The starting design is a nanobody that sits against a helical face of Mini-ribonuclease 3 from Bacillota. Its structures and the effects of mutations on binding are all computed rather than measured.

The target sequence: MEVDSKLSNTTALAYIGDAVYELYVREYVMERGGVRVDRINRMAISFVKADAQALAARGLMEDFLTEEELRLLKRARNHTRTSKPRGSTPIDYKLATGLEALVGYLYLSGNKERCDEVIARAIRLIEEGRE

The starting nanobody: DVQLVESGGGLVQPGGSLRLSCVASGFSMRFNGVGWVRQAPGKGLEWVSYITMDSIKKYADSVEGRFAISRDNAKNTLYLQMNRLKPEDTAVYYCAKEYPKEKIEENPEENIAGQGTQVTVSS

Predicted starting complex, target first:
Amino acid sequence: MEVDSKLSNTTALAYIGDAVYELYVREYVMERGGVRVDRINRMAISFVKADAQALAARGLMEDFLTEEELRLLKRARNHTRTSKPRGSTPIDYKLATGLEALVGYLYLSGNKERCDEVIARAIRLIEEGRE
Amino acid sequence: DVQLVESGGGLVQPGGSLRLSCVASGFSMRFNGVGWVRQAPGKGLEWVSYITMDSIKKYADSVEGRFAISRDNAKNTLYLQMNRLKPEDTAVYYCAKEYPKEKIEENPEENIAGQGTQVTVSS
Repeated sequence: MEVDSKLSNTTALAYIGDAVYELYVREYVMERGGVRVDRINRMAISFVKADAQALAARGLMEDFLTEEELRLLKRARNHTRTSKPRGSTPIDYKLATGLEALVGYLYLSGNKERCDEVIARAIRLIEEGRE
Repeated sequence: DVQLVESGGGLVQPGGSLRLSCVASGFSMRFNGVGWVRQAPGKGLEWVSYITMDSIKKYADSVEGRFAISRDNAKNTLYLQMNRLKPEDTAVYYCAKEYPKEKIEENPEENIAGQGTQVTVSS
């Protein structure tokens, strides 16, 4: 019965959403890339790095999200403190955290189908952005 | 091995409805687009509908508004709800992996692995 308090804490949502998103990505890349771990690890990194997640978050915010989902993503993005992570800008880090919080929210609230749809769309957006 | 088992066909009067199912193994619908094609007697394969991994749905003009594609990723099962059926819908229906409309024109038989399910619309 502690799920409701976790649903209001965007940092906690991003914490779990990071793992949920990465699990989906790893399963996805294994289905496409087989069992060569060095290859599938390079593929997975290309989807989980902050600038890729930020690109996906931007596309999701344009279309696809319900009003509730969009508000949650924006709240998590806005609540995220500026950081200096390697290979990303502060805004990319905030957007990536927003995506992860949305994923965590959908997962913890039991909306597994919607969670999968959001992650699947994020992957499609990242792939399309590579051209 | 990719396996696709279609079911739910039958004989129905014009205006009736049927719901087709396709159970997949050897790949995950969660990570792949899947769709329906059909083959009327004496004709080639015709693309019917497709759903992407992120649940974008596409339909041939001849069925749009009458057919609805869906899936259940937990059961690895694809569905086609067919309403207001017409005699022209009579065909063997197959499900297929990664079958957007453009792929049908290149190698239509490559992604068909099942026996299909017969739909007959007749008075």

Residues are numbered sequentially along each chain, not by an antibody scheme. The binder's Phe31 lies across the target's Tyr24, Glu27, Tyr28 and Glu31, while binder Met53 reaches from those tyrosines to target Ala120 and Arg124. Around them, binder Arg30 forms salt bridges with target Glu27 and Asp116, and binder Asp54 with target Arg121 and Arg124. The binder's Ser28 and Asn32 hydrogen-bond to target Glu31, its Ser55 does the same with target Glu117, and its Thr52 rests on target Arg124.

The first round tries R30S/T52V/D54K/S55E, and the predicted affinity for the target falls sharply. The variant has no reliable pose, so any explanation is an inference. The binder gives up Arg30's salt bridges, puts a lysine where Asp54 faced target arginines, and brings a glutamate toward target Glu117. Mismatched charge is a likely problem, though no single mutation can be blamed.

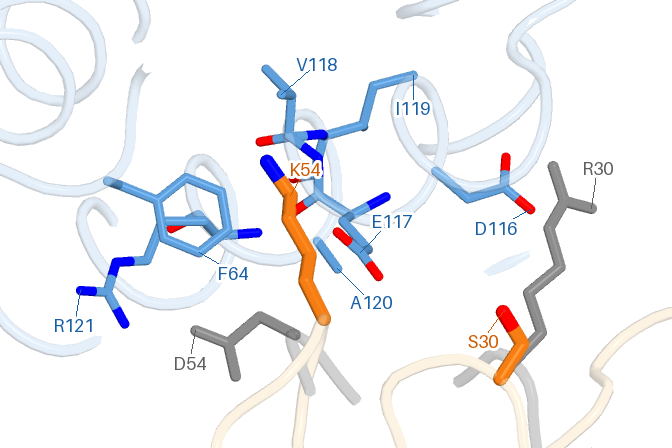
R30S and D54K laid onto the earlier pose near target Asp116, Glu117, Ala120 and Arg121, with old side chains gray, new ones orange and target residues blue. These views use one predicted model apiece and draw its polar contacts as dashes; the description keeps to bonds found in a majority of the models.

Next comes F31V, whose modelled interaction keeps roughly the strength of the parent sequence, meaning the best design so far. Valine still meets target Tyr24, Glu27 and Tyr28 and keeps the backbone hydrogen bond to target Arg32, but no longer lies against Glu31. Binder Asn32 picks up packing there, which may compensate. The mutation is not kept.

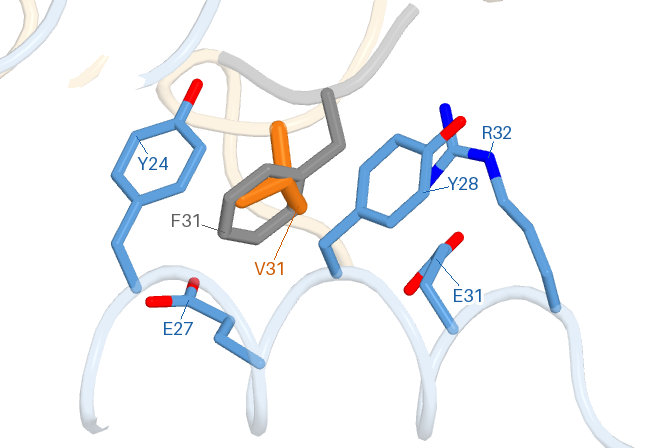
F31V beside target Tyr24, Glu27, Tyr28, Glu31 and Arg32.

The I56T variant's predicted grip on the target is tighter than before. Isoleucine only grazes target Arg121, whereas threonine hydrogen-bonds to it. A small side chain with a hydroxyl plausibly suits this charged neighbor better than a hydrocarbon does. I56T joins the parent sequence.

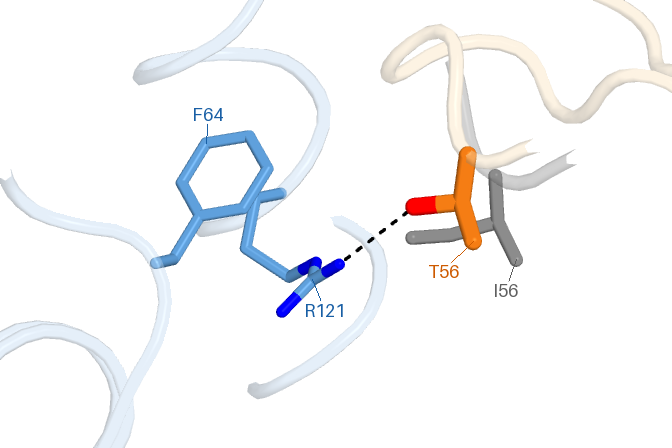
I56T with target Phe64 and Arg121.

S28F is predicted to weaken binding. The backbone hydrogen bond to target Glu31 survives and the ring adds packing on that residue, so the local contacts do not explain the drop. Elsewhere, a salt bridge that the current parent makes between binder Glu98 and target Arg32 disappears, which may contribute. The parent is unchanged.

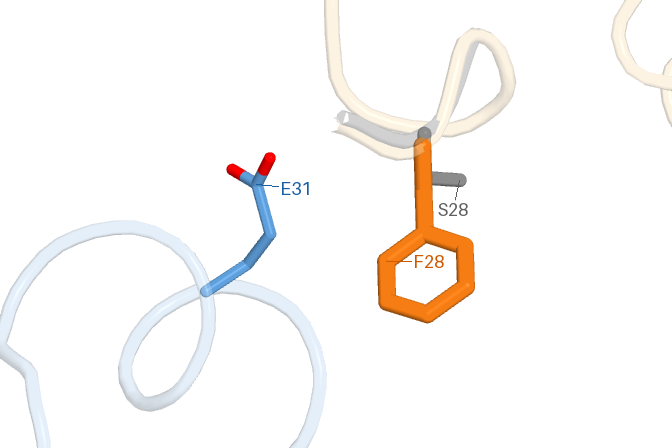
S28F next to target Glu31.

With F27W/T52I/T56V/E98D, computed binding comes out far weaker than for the parent sequence, and no dependable pose emerges. The binder's Thr52 and Thr56, which hydrogen-bond to target Arg124 and Arg121 respectively, both lose their hydroxyls. The acid paired with target Arg32 gets shorter, and a larger ring replaces binder Phe27, which only skims target Glu31. Any of these could matter, and all are dropped.

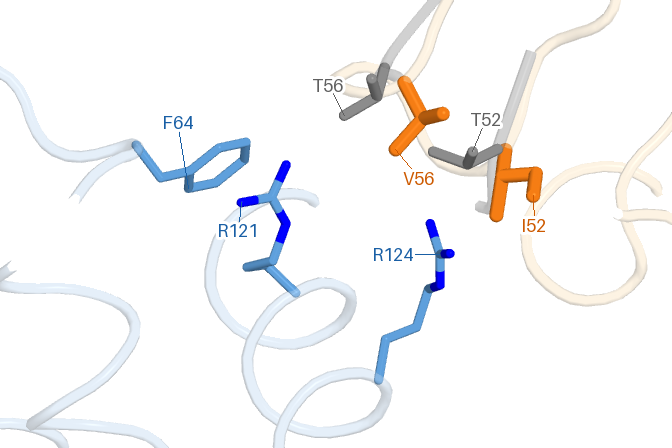
T56V and T52I laid onto the earlier pose, with target Phe64, Arg121 and Arg124.

F31V returns, now alongside Thr56, and predicted binding is worse than that of the parent sequence. Valine reaches the same target residues as phenylalanine, but binder Met53 slips off target Tyr24 and binder Thr52 stops packing against target Arg124. Both losses also accompany the earlier, neutral F31V, so they do not fully explain the difference. The parent keeps Phe31.

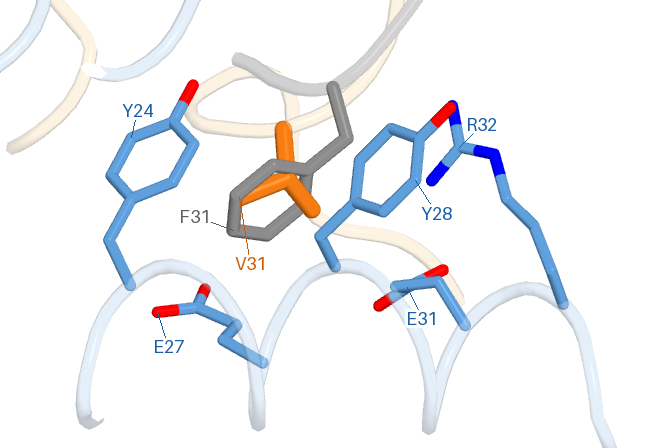
F31V among target Tyr24, Glu27, Tyr28, Glu31 and Arg32.

With F31D, the binder's expected affinity falls steeply, and the variant cannot be placed on the target with any certainty. Aspartate would put a negative charge against the target's Tyr24 and Tyr28, close to its Glu27 and Glu31. Lost nonpolar packing and charge repulsion probably act together, and the mutation is discarded.

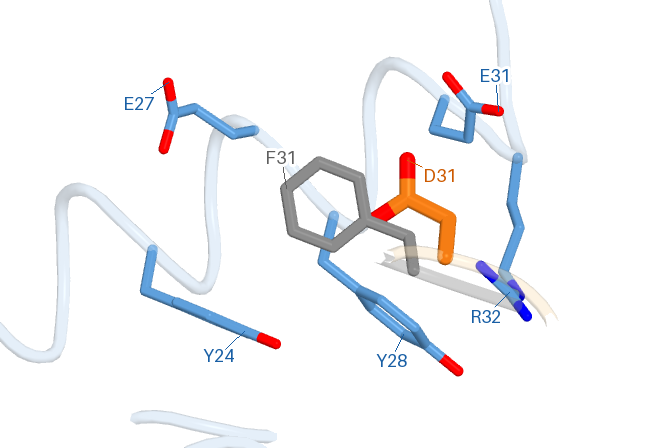
F31D laid onto the earlier pose, facing target Tyr24, Glu27, Tyr28, Glu31 and Arg32.

The modelled interaction of the T56F variant loses strength against the parent sequence. Phenylalanine cannot replace threonine's hydrogen bond to target Arg121 and finds no lasting contact of its own. The bridge from binder Glu98 to target Arg32 also goes. This fits a preference for a small polar residue here, and Thr56 stays.

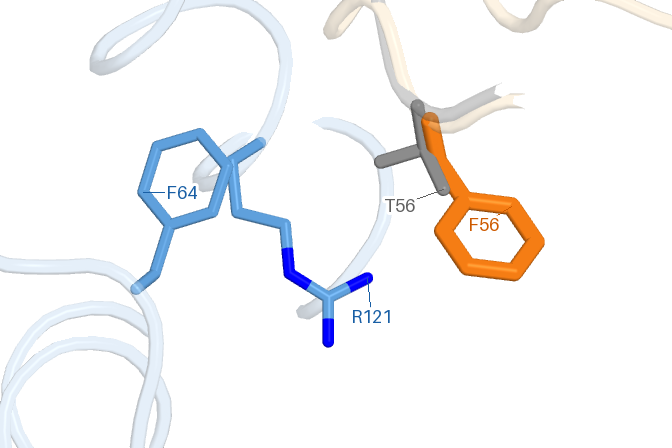
T56F with target Phe64 and Arg121.

The N32H variant's computed grip is about as tight as before. In the current parent, binder Asn32 only brushes target Glu31 and Arg32, while histidine lies against both and hydrogen-bonds to Glu31. The extra contact brings no clear gain, and the mutation is not carried forward.

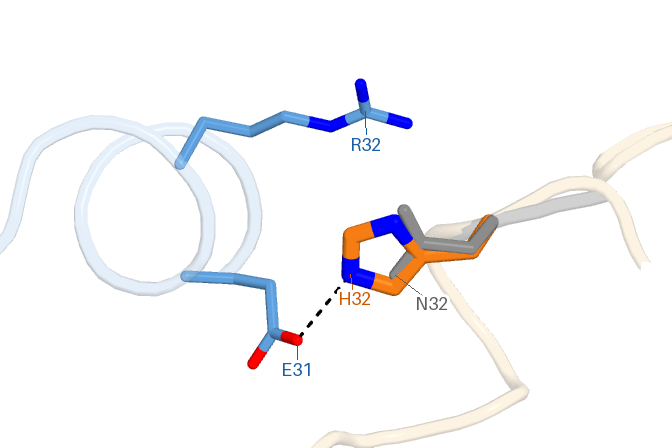
N32H beside target Glu31 and Arg32.

R30T weakens predicted binding. The binder's long arginine lies along target Tyr24 and pairs with target Glu27 and Asp116. Threonine, short and neutral, hardly reaches the tyrosine and makes neither salt bridge, and binder Glu98 again loses target Arg32. Both reach and positive charge seem useful, so Arg30 remains.

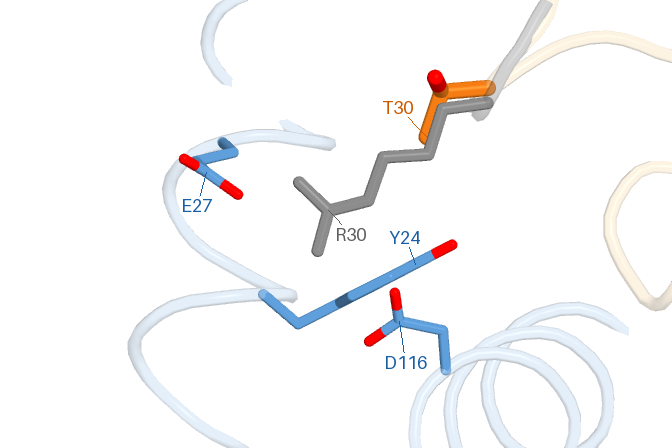
R30T with target Tyr24, Glu27 and Asp116.

With N32Y, modelled binding comes out stronger than for the parent sequence. Tyrosine turns asparagine's glancing contact into packing on target Glu31 and Arg32, with a hydrogen bond to Glu31. Binder Met53 also gains target Ile123, although binder Thr56 loses its bond to target Arg121. Histidine makes the same kinds of contact without benefit, so the larger ring may simply fit better. N32Y joins I56T in the parent sequence.

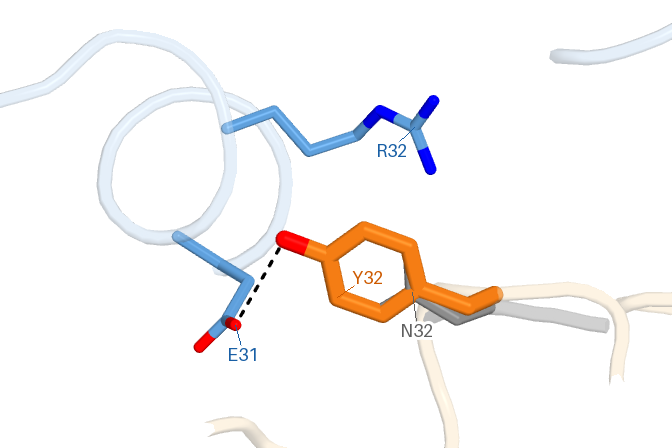
N32Y beside target Glu31 and Arg32.

After S28N/R30N/T52W/M53R, predicted binding is far worse than that of the parent sequence. Binder Asn30 lacks the salt bridges to target Glu27 and Asp116, Asn28 keeps only the backbone bond to target Glu31, and Trp52 rests on target Arg124 without hydrogen-bonding. Binder Arg53 gains a salt bridge to target Glu127, but gives up methionine's packing on target Tyr24, Ala120 and Ile123 and sits near the like-charged target Arg32. The losses presumably outweigh the new bridge, and the set is rejected.

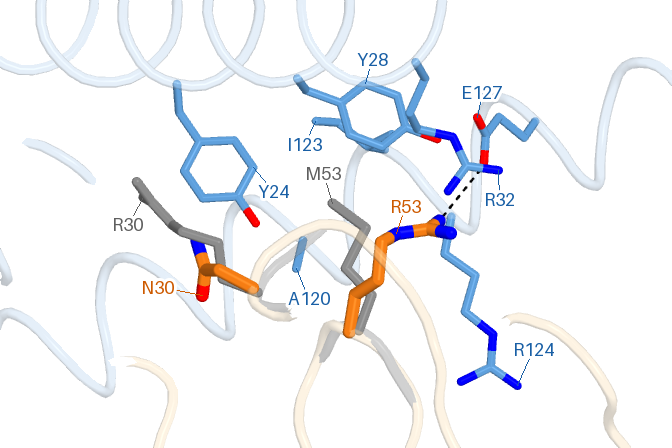
M53R and R30N, with target residues including Tyr24, Tyr28, Arg32 and Glu127.

With K101R, the computed affinity stays about where it was. Neither lysine nor arginine holds a contact with the target from this binder position, so a swap that preserves charge probably has little to act on. The parent keeps Lys101.

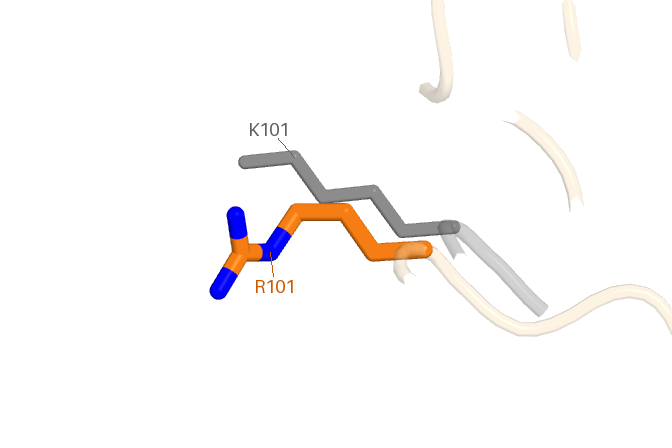
K101R, with no target residue close enough to be drawn.

The S28T/F31N/S55L/E98D variant's predicted interaction loses a great deal of strength against the parent sequence, and no trustworthy pose is found. Polar asparagine replaces the binder ring that covers the target tyrosines, leucine faces target Glu117, and a shorter acid must reach target Arg32. These possible costs cannot be separated from each other or from S28T, and none of the mutations is kept.

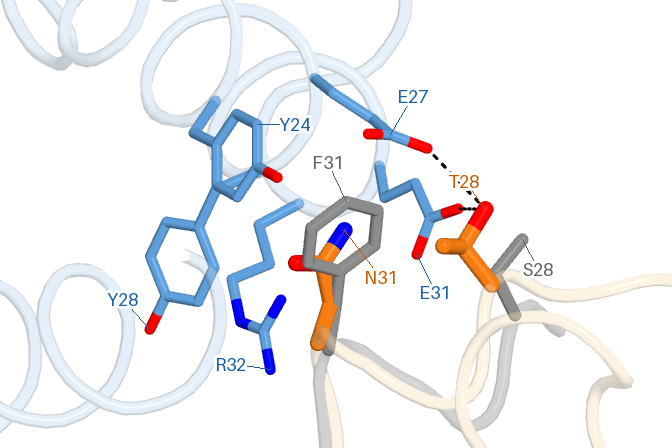
F31N and S28T with target Tyr24, Glu27, Tyr28, Glu31 and Arg32.

The S28F/M29F/F31V/T52E variant's modelled grip is tighter than before. Binder Glu52 makes a salt bridge with target Arg124 in place of threonine's hydrogen bond and packing. Binder Phe28 gives up serine's side-chain hydrogen bond but spreads over target Glu27, Met30 and Glu31, while Val31 keeps phenylalanine's partners. Position 29 makes no stable target contact before or after. Binder Arg30, Ser55 and Thr56 also regain hydrogen bonds, though Tyr32 and Asp54 lose some packing.

Neither S28F nor F31V helps alone on earlier parents, so context may matter, but no single mutation can take the credit. The whole set is kept.

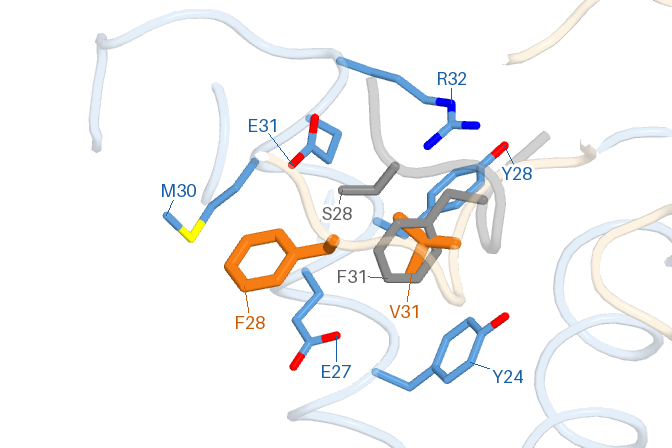
F31V and S28F with target Tyr24, Glu27, Tyr28, Met30, Glu31 and Arg32.

The best design overall carries S28F/M29F/F31V/N32Y/T52E/I56T and is predicted to bind far better than the start.

Its sequence: DVQLVESGGGLVQPGGSLRLSCVASGFFFRVYGVGWVRQAPGKGLEWVSYIEMDSTKKYADSVEGRFAISRDNAKNTLYLQMNRLKPEDTAVYYCAKEYPKEKIEENPEENIAGQGTQVTVSS

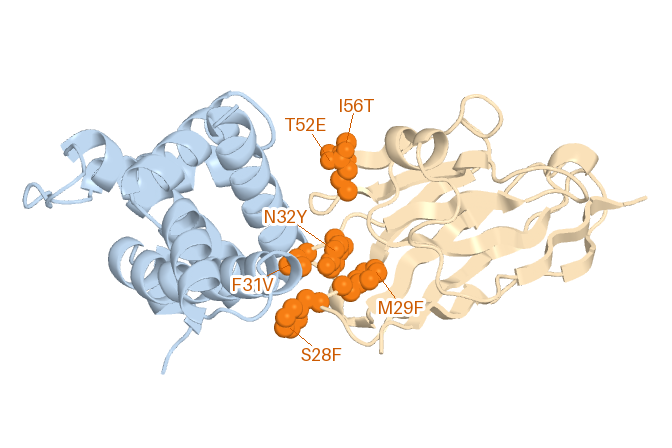
The final complex, with the target pale blue, the binder pale orange and side chains that differ from the start as orange spheres.

For this target, the predictions favor a nonpolar center surrounded by matched charges. Binder positions 31 and 53 cover target Tyr24 and Tyr28, with methionine at 53 and phenylalanine or, depending on context, valine at 31. Position 30 is best served by an arginine reaching target Glu27 and Asp116. Acids suit the target's arginines: binder Asp54 pairs with Arg121 and Arg124, binder Glu98 with Arg32, and, in the best combination, binder Glu52 with Arg124.

At the edges, the clearest predicted gains come from a small hydrogen-bonding threonine at binder position 56 and a tyrosine at 32 against target Glu31. Phenylalanine at 28 is supported only in combination. The predictions argue against an acid at 31, a short neutral residue at 30 and a bulky hydrophobic one at 56. More tentatively, since these appear only alongside other mutations, they disfavor positive charge at 53 or 54, close to the target's own arginines.